Substitutions in a nanobody against ribosomal protein uL16

Target, large ribosomal subunit protein uL16: MLSPKRTKFRKQHKGRIHGPAKAGTSLNFGAYGLKAMEPERLNAREIEAARRAITRHMKRAGRVWIRIFPDVPVSKKPAEVRMGSGKGAPEFWVAKVKPGRILFEIDGVDLETAKEAMRLGQAKLSINTKFIARTV

Starting nanobody: EVQLVESGGGLVQPGGSLRLSCAASGFTVDSFLMSWVRQAPGKGLEWVSYIWADDGQTNYADSVKGRFTISRDNSKNTLYLQMNSLRAEDTASYYCARIATSPNERDVWGQGTLVTVSS

This is the structural model for those sequences.
Amino acid sequence: MLSPKRTKFRKQHKGRIHGPAKAGTSLNFGAYGLKAMEPERLNAREIEAARRAITRHMKRAGRVWIRIFPDVPVSKKPAEVRMGSGKGAPEFWVAKVKPGRILFEIDGVDLETAKEAMRLGQAKLSINTKFIARTV
Amino acid sequence: EVQLVESGGGLVQPGGSLRLSCAASGFTVDSFLMSWVRQAPGKGLEWVSYIWADDGQTNYADSVKGRFTISRDNSKNTLYLQMNSLRAEDTASYYCARIATSPNERDVWGQGTLVTVSS
């Protein structure tokens, strides 16, 4: 809603998210993961929807770890504000993600279940992702 | 109606501890992403901590990690923030919030509780 309508400028206008992620790029908890393949700001709605989709498919089996969280506030001030609107400035929050950042990890289910759980989770996100599995 | 009411703020010396409470009504705290957010005088909002719906995974801002602990008591429908090793820079109004997770939701905020860390 807030950004310039349909950014005509390339990815550089998305807060200048440059280059691949330098942290959070390997599995730390589970055998399987969902990795971001492009830069984006993911809001709390997307992240929670993905979490619920993954958990539902696993039918409470196994475990899910959330590797990102919406810790960056997006405020009407001091951005391009319409002063005097009186909207009560509700904040919403985003996670800034870079390509390579692991978003979720899961364990305690077989590979087929993990792939489908992550596919359903990815469907709730606004970015391309890649399913990964622990190589060793 | 959905309401959040914070309490437990006050004056405390550096190194001290406080426990903030956030009593919720109109929904169950374990069904939503819940947050603590603070605002120092004259500053913008700073996210402090999350506790996620269902299994209650938690996250903390680097500035409070290791010192603050978010928790909830589902039987009392109350969110907590245990603040230890307080520093002057922790002085702020602290708000609890229910974070919107669908397009037709909005964040719900409490009125805030003031924490002053000062000698």

The target site combines a helical face bearing Arg45, Glu48 and Arg51 with nonpolar strand and loop residues, including Ile66, Phe69, Pro70 and Trp93. All structures and binding outcomes here are computed, and none has been measured. Residues are numbered sequentially along each chain, without an antibody numbering scheme. Each variant carries substitutions in the nanobody and is compared with the reference, the best design so far.

1. Q: What does Y50F+P103Y do to the starting nanobody?

A: Predicted affinity falls sharply. In the reference, CDR2 Tyr50 lies against target Phe69 and Pro70 and hydrogen-bonds to the Pro70 backbone, while CDR3 Pro103 rests on target Arg45. Phenylalanine lacks the bonding hydroxyl, but the variant cannot be placed reliably, and neither substitution can be singled out.

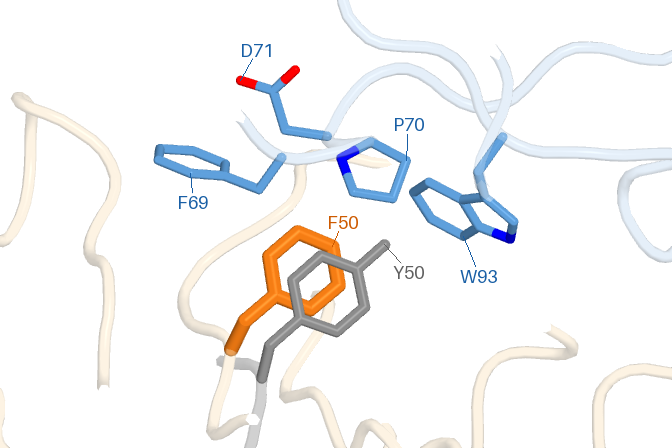
Y50F, old side chain in gray and new in orange, with target Phe69, Pro70, Asp71 and Trp93 in blue. Here and below, any dashes link polar atoms that lie close in one sampled model; the text counts only contacts that most of the models share.

2. Q: How does Q57L+S102N compare?

A: Predicted affinity is essentially unchanged, and the reference stays. CDR2 Leu57 keeps contact with target Ile66 but loses glutamine's hydrogen bonds to the Val64 and Ile66 backbone. CDR3 residue 102 only grazes target Arg45 either way. Binder Asp55 takes over from Asp54 in the salt bridge to target Arg51.

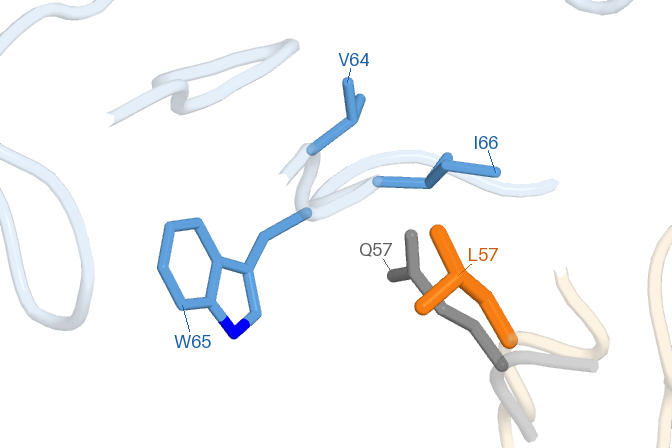
Q57L beside target Val64, Trp65 and Ile66.

3. Q: What follows from D54L+T101Y?

A: The variant is far less likely to bind, by the model, and has no dependable docked structure. Leucine cannot reproduce the salt bridge from CDR2 Asp54 to target Arg51, and tyrosine adds bulk where CDR3 Thr101 meets target Glu48. Either could be responsible.

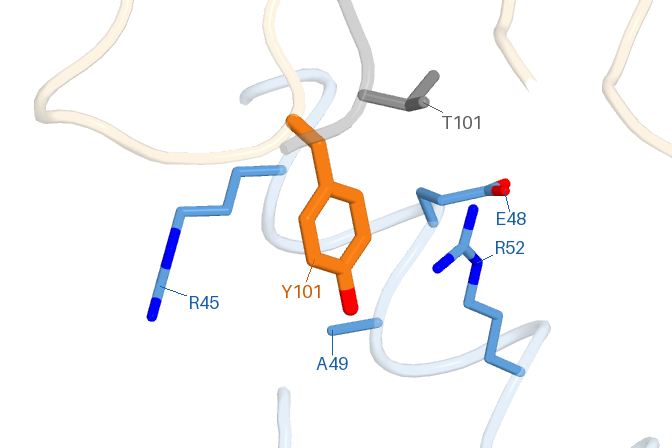
T101Y near target Arg45, Glu48 and Arg52.

4. Q: What is the effect of D30Y+D54E?

A: Predicted affinity rises, and this becomes the reference. Binder Glu54 keeps the bridge to target Arg51, perhaps more comfortably with its longer reach. CDR1 Tyr30 brushes target Arg60, whereas aspartate has no stable partner. Binder Ile99 gains contact with target Trp93, while binder Ser31 loses a backbone hydrogen bond to target Arg52. The credit cannot be divided between the substitutions.

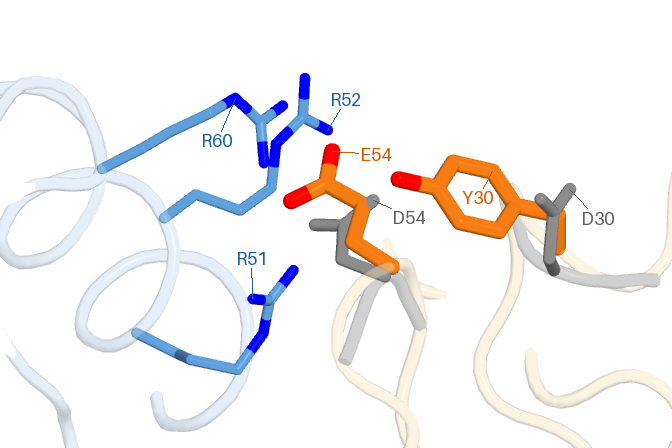
D30Y+D54E with target Arg51, Arg52 and Arg60.

5. Q: How does Q57V fare on its own?

A: Predicted binding is weaker. Binder Gln57 lies along target Trp65 and Ile66 and hydrogen-bonds to the Val64 and Ile66 backbone. Valine keeps only the Ile66 contact. Losing the amide probably costs more than a new bridge from binder Asp55 to target Arg51 returns.

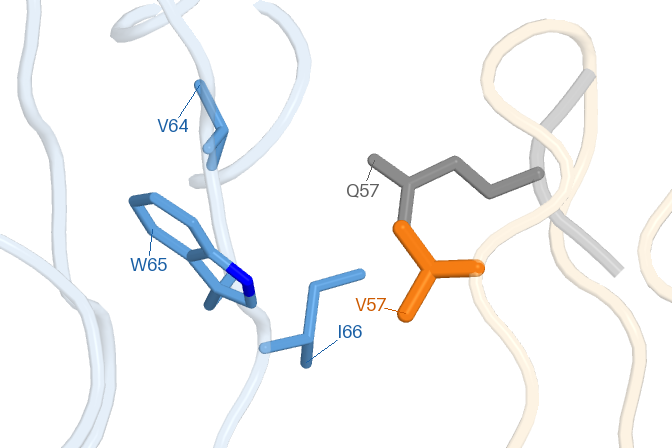
Q57V against target Val64, Trp65 and Ile66.

6. Q: What happens with Q57L+T101Q?

A: The pair is computed to be strongly unfavorable. Binder Leu57 touches target Val64 without the backbone bonds, while Gln101 keeps target Glu48, leaves Ala44 and hydrogen-bonds to Arg52. The nanobody shifts, parting its Trp52, Ile99 and Ser102 from target Phe69, Trp93 and Arg45, respectively. This wider disturbance may explain the size of the loss.

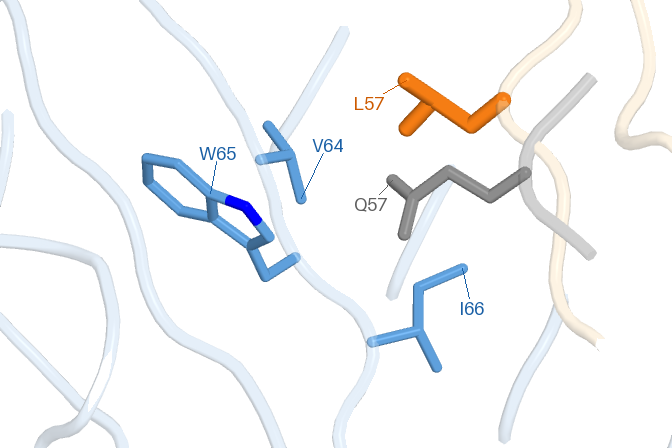
Q57L alongside target Val64, Trp65 and Ile66.

7. Q: Where does Q57A+S102D stand?

A: It is expected to reduce affinity. Binder Ala57 hardly reaches target Ile66 and lacks glutamine's bonds, and Asp102 loses the backbone hydrogen bond linking Ser102 to target Arg45. New contacts from framework Leu45 and Tyr95 to target Met83, and from binder Asp55 to target Arg51, apparently do not compensate.

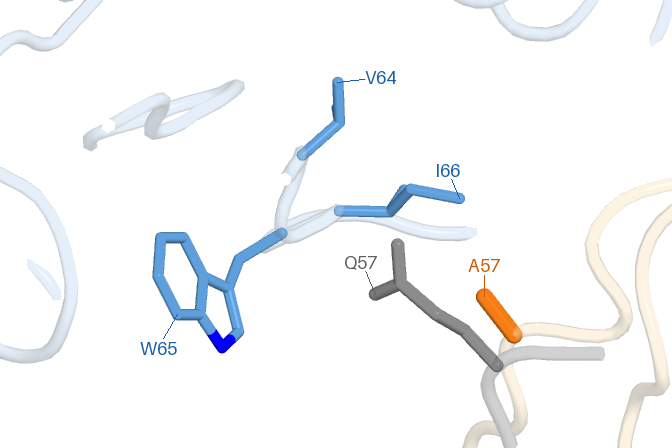
Q57A near target Val64, Trp65 and Ile66.

8. Q: What comes of L33W+S102E?

A: Predicted affinity falls. CDR1 Leu33 has no lasting contact, whereas tryptophan covers target Ala44, Ile47, Glu48 and Pro70 and hydrogen-bonds to Glu48. Binder Glu102 trades the bond to target Arg45 for a salt bridge with Arg52. However, binder Trp52 loses target Ile47 and Glu48, suggesting that the new ring competes for a surface already well occupied.

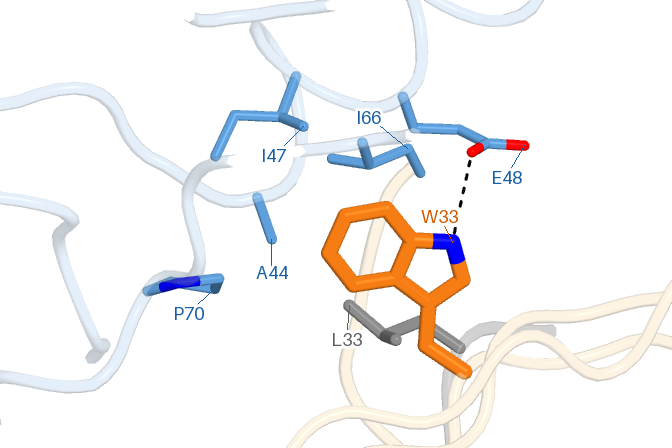
L33W among target Ala44, Ile47, Glu48 and Pro70.

9. Q: How does Q57L+D107A affect binding?

A: Binding is less likely, by the model. Leu57 offers target Val64 and Ile66 only nonpolar contact, and CDR3 residue 107 stays at the fringe near target Pro90. Binder Ala53, Asp55 and Asn59 gain polar contacts while Ser102 loses its bond, so the contacts give no clear explanation.

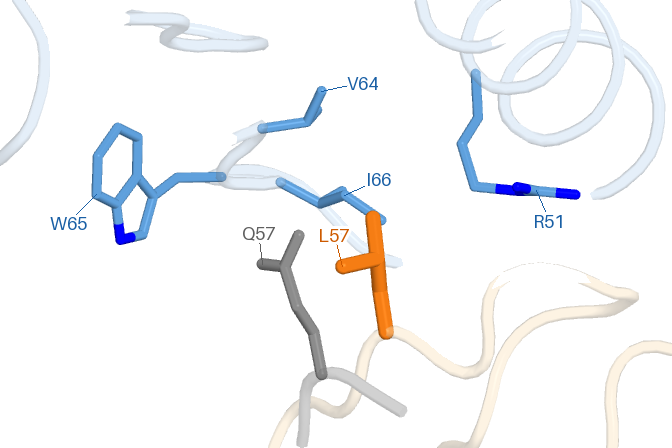
Q57L with target Arg51, Val64, Trp65 and Ile66.

10. Q: What does E54W do?

A: It is computed to be unfavorable. Tryptophan merely skims target Arg51, where glutamate forms a salt bridge, and binder Trp52 loses contact with target Glu48. This lone substitution suggests that charge serves position 54 better than bulk.

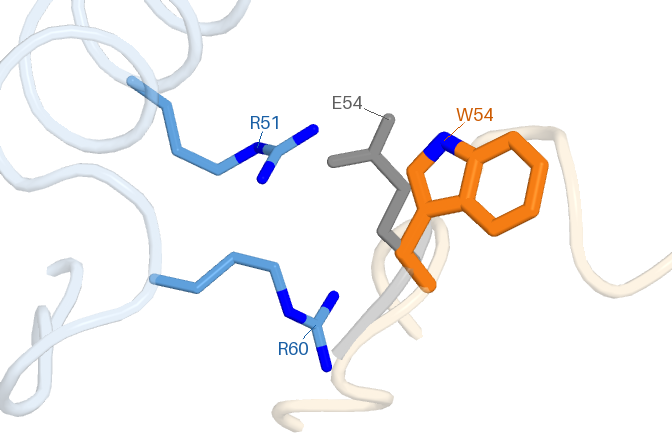
E54W beside target Arg51 and Arg60.

11. Q: What is the result of R106Y?

A: Predicted binding is much weaker, and no trustworthy arrangement of the complex emerges. CDR3 Arg106 makes only glancing contact with target Glu91, which does not explain so large an effect. Its charge or its influence on loop shape might matter.

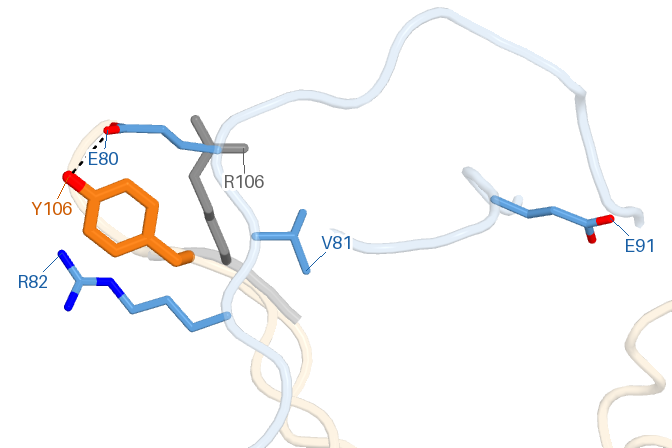
R106Y near target Glu80, Val81, Arg82 and Glu91.

12. Q: How does A53P fare?

A: It is expected to enhance affinity and is carried forward. CDR2 Ala53 only brushes target Glu48 and Arg51, whereas proline sits against Glu48. Its ring may also steady the loop between binder Trp52 and Glu54, apparently outweighing loss of the bond from binder Ser102 to target Arg45.

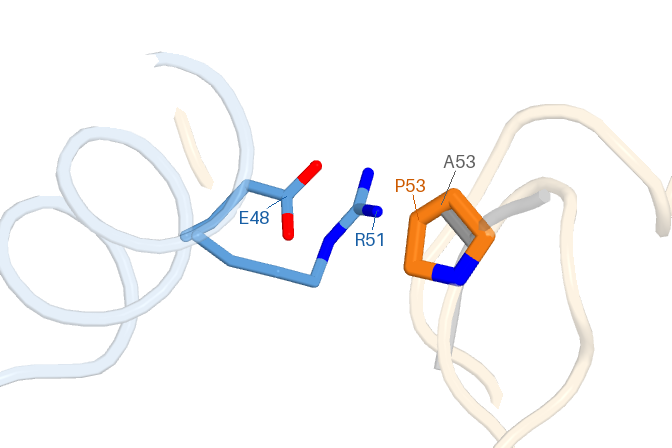
A53P with target Glu48 and Arg51.

13. Q: What happens with Y50F+A100K?

A: Predicted affinity falls. Binder Phe50 contacts target Phe69, Pro70 and Asp71 but cannot bond to the Pro70 backbone. In CDR3, lysine replaces a scarcely engaged alanine and bonds to the target Glu91 backbone, yet brings positive charge close to target Arg45. The missing hydroxyl and the repulsion are both plausible causes.

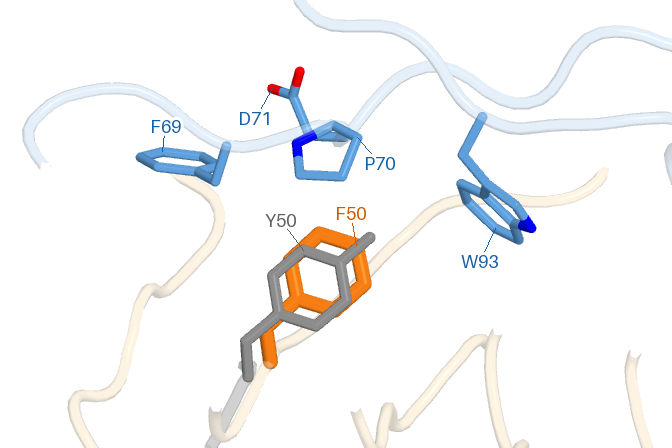
Y50F beside target Phe69, Pro70, Asp71 and Trp93.

14. Q: What follows from Y50H+I99W?

A: The pair is expected to reduce affinity greatly, and the nanobody's placement becomes uncertain. Histidine offers target Phe69 and Pro70 a smaller ring, while tryptophan may crowd the spot where CDR3 Ile99 meets target Trp93. Neither effect is isolated.

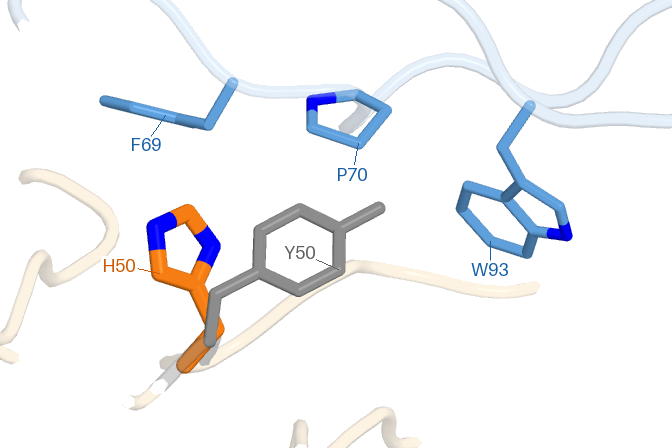
Y50H near target Phe69, Pro70 and Trp93.

15. Q: How does Y50Q+P53I compare?

A: Predicted binding is weaker. Binder Gln50 keeps the bond to the target Pro70 backbone but no longer packs against that residue, and framework Trp47 loses target Phe69. Ile53 still meets target Glu48, which gains a hydrogen bond from binder Trp52. The aromatic ring, proline's rigidity or both may be missed.

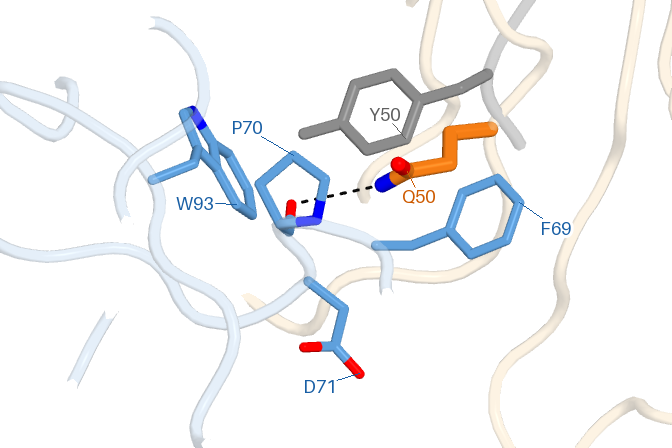
Y50Q with target Phe69, Pro70, Asp71 and Trp93.

16. Q: What is the effect of W52Q+Q57V?

A: Predicted affinity falls steeply, leaving no reliable complex to inspect. In the reference, CDR2 Trp52 spans target Ile47, Glu48, Ile66, Phe69 and Pro70, a surface glutamine is unlikely to fill. Q57V is already unfavorable alone in an earlier reference, so W52Q cannot take all the blame.

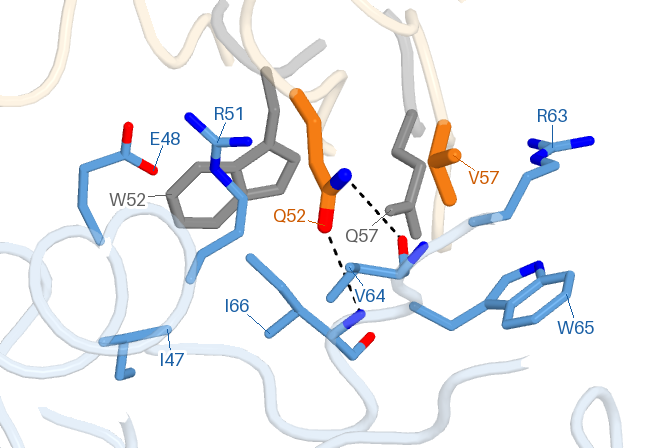
W52Q+Q57V among target Ile47, Glu48, Arg51, Val64 and Ile66.

17. Q: What comes of D55E+Q57A?

A: Predicted binding is stronger, and the variant becomes the reference. CDR2 Asp55 has no steady partner, whereas glutamate bridges to target Arg51 and Arg60 and rests on Thr55. Binder Ala57 keeps target Ile66 without the backbone bonds, and framework Leu45 replaces Val37 and Trp109 against target Trp93. The longer acid may repay the lost bonds, but neither substitution is tested alone.

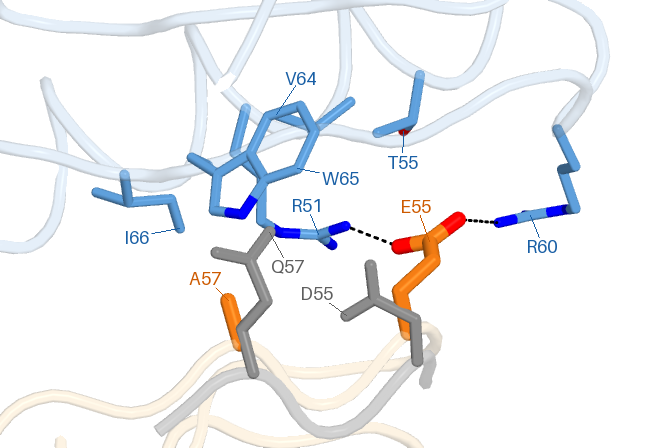
D55E+Q57A with target Arg51, Thr55, Arg60 and Ile66.

The best design overall carries D30Y+A53P+D54E+D55E+Q57A. Its predicted binding is far stronger than that of the start, and its interface is modelled with confidence.

Final nanobody: EVQLVESGGGLVQPGGSLRLSCAASGFTVYSFLMSWVRQAPGKGLEWVSYIWPEEGATNYADSVKGRFTISRDNSKNTLYLQMNSLRAEDTASYYCARIATSPNERDVWGQGTLVTVSS

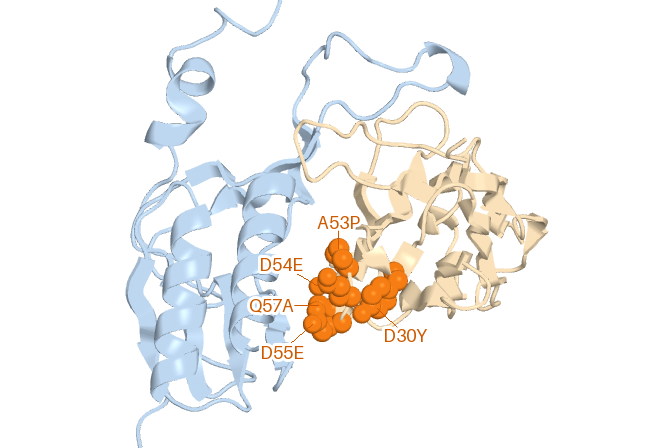
The final complex, with the target pale blue, the binder pale orange and side chains that differ from the start as orange spheres.

The predictions favor an aromatic core on the binder: Trp47 against target Phe69, Asp71 and Trp93, Tyr50 offering both ring and hydroxyl to target Pro70, and Trp52 reaching from the target helix to Ile66 and Pro70. Beside this core, they favor proline at binder position 53 against target Glu48, and glutamates at 54 and 55 facing target Arg51 and Arg60. Binder Leu45, Asn59, Thr101 and Trp109 add supporting contacts. Position 57 depends on context: glutamine supplies backbone hydrogen bonds, and alanine appears in an improved design only alongside Glu55.

The predictions argue against removing the binder's acid at 54, putting valine at 57 or exchanging Arg106 for tyrosine. On the less direct evidence of paired substitutions, they also discourage replacing binder Tyr50 or Trp52, crowding Trp52 with another large ring, and placing positive charge near target Arg45.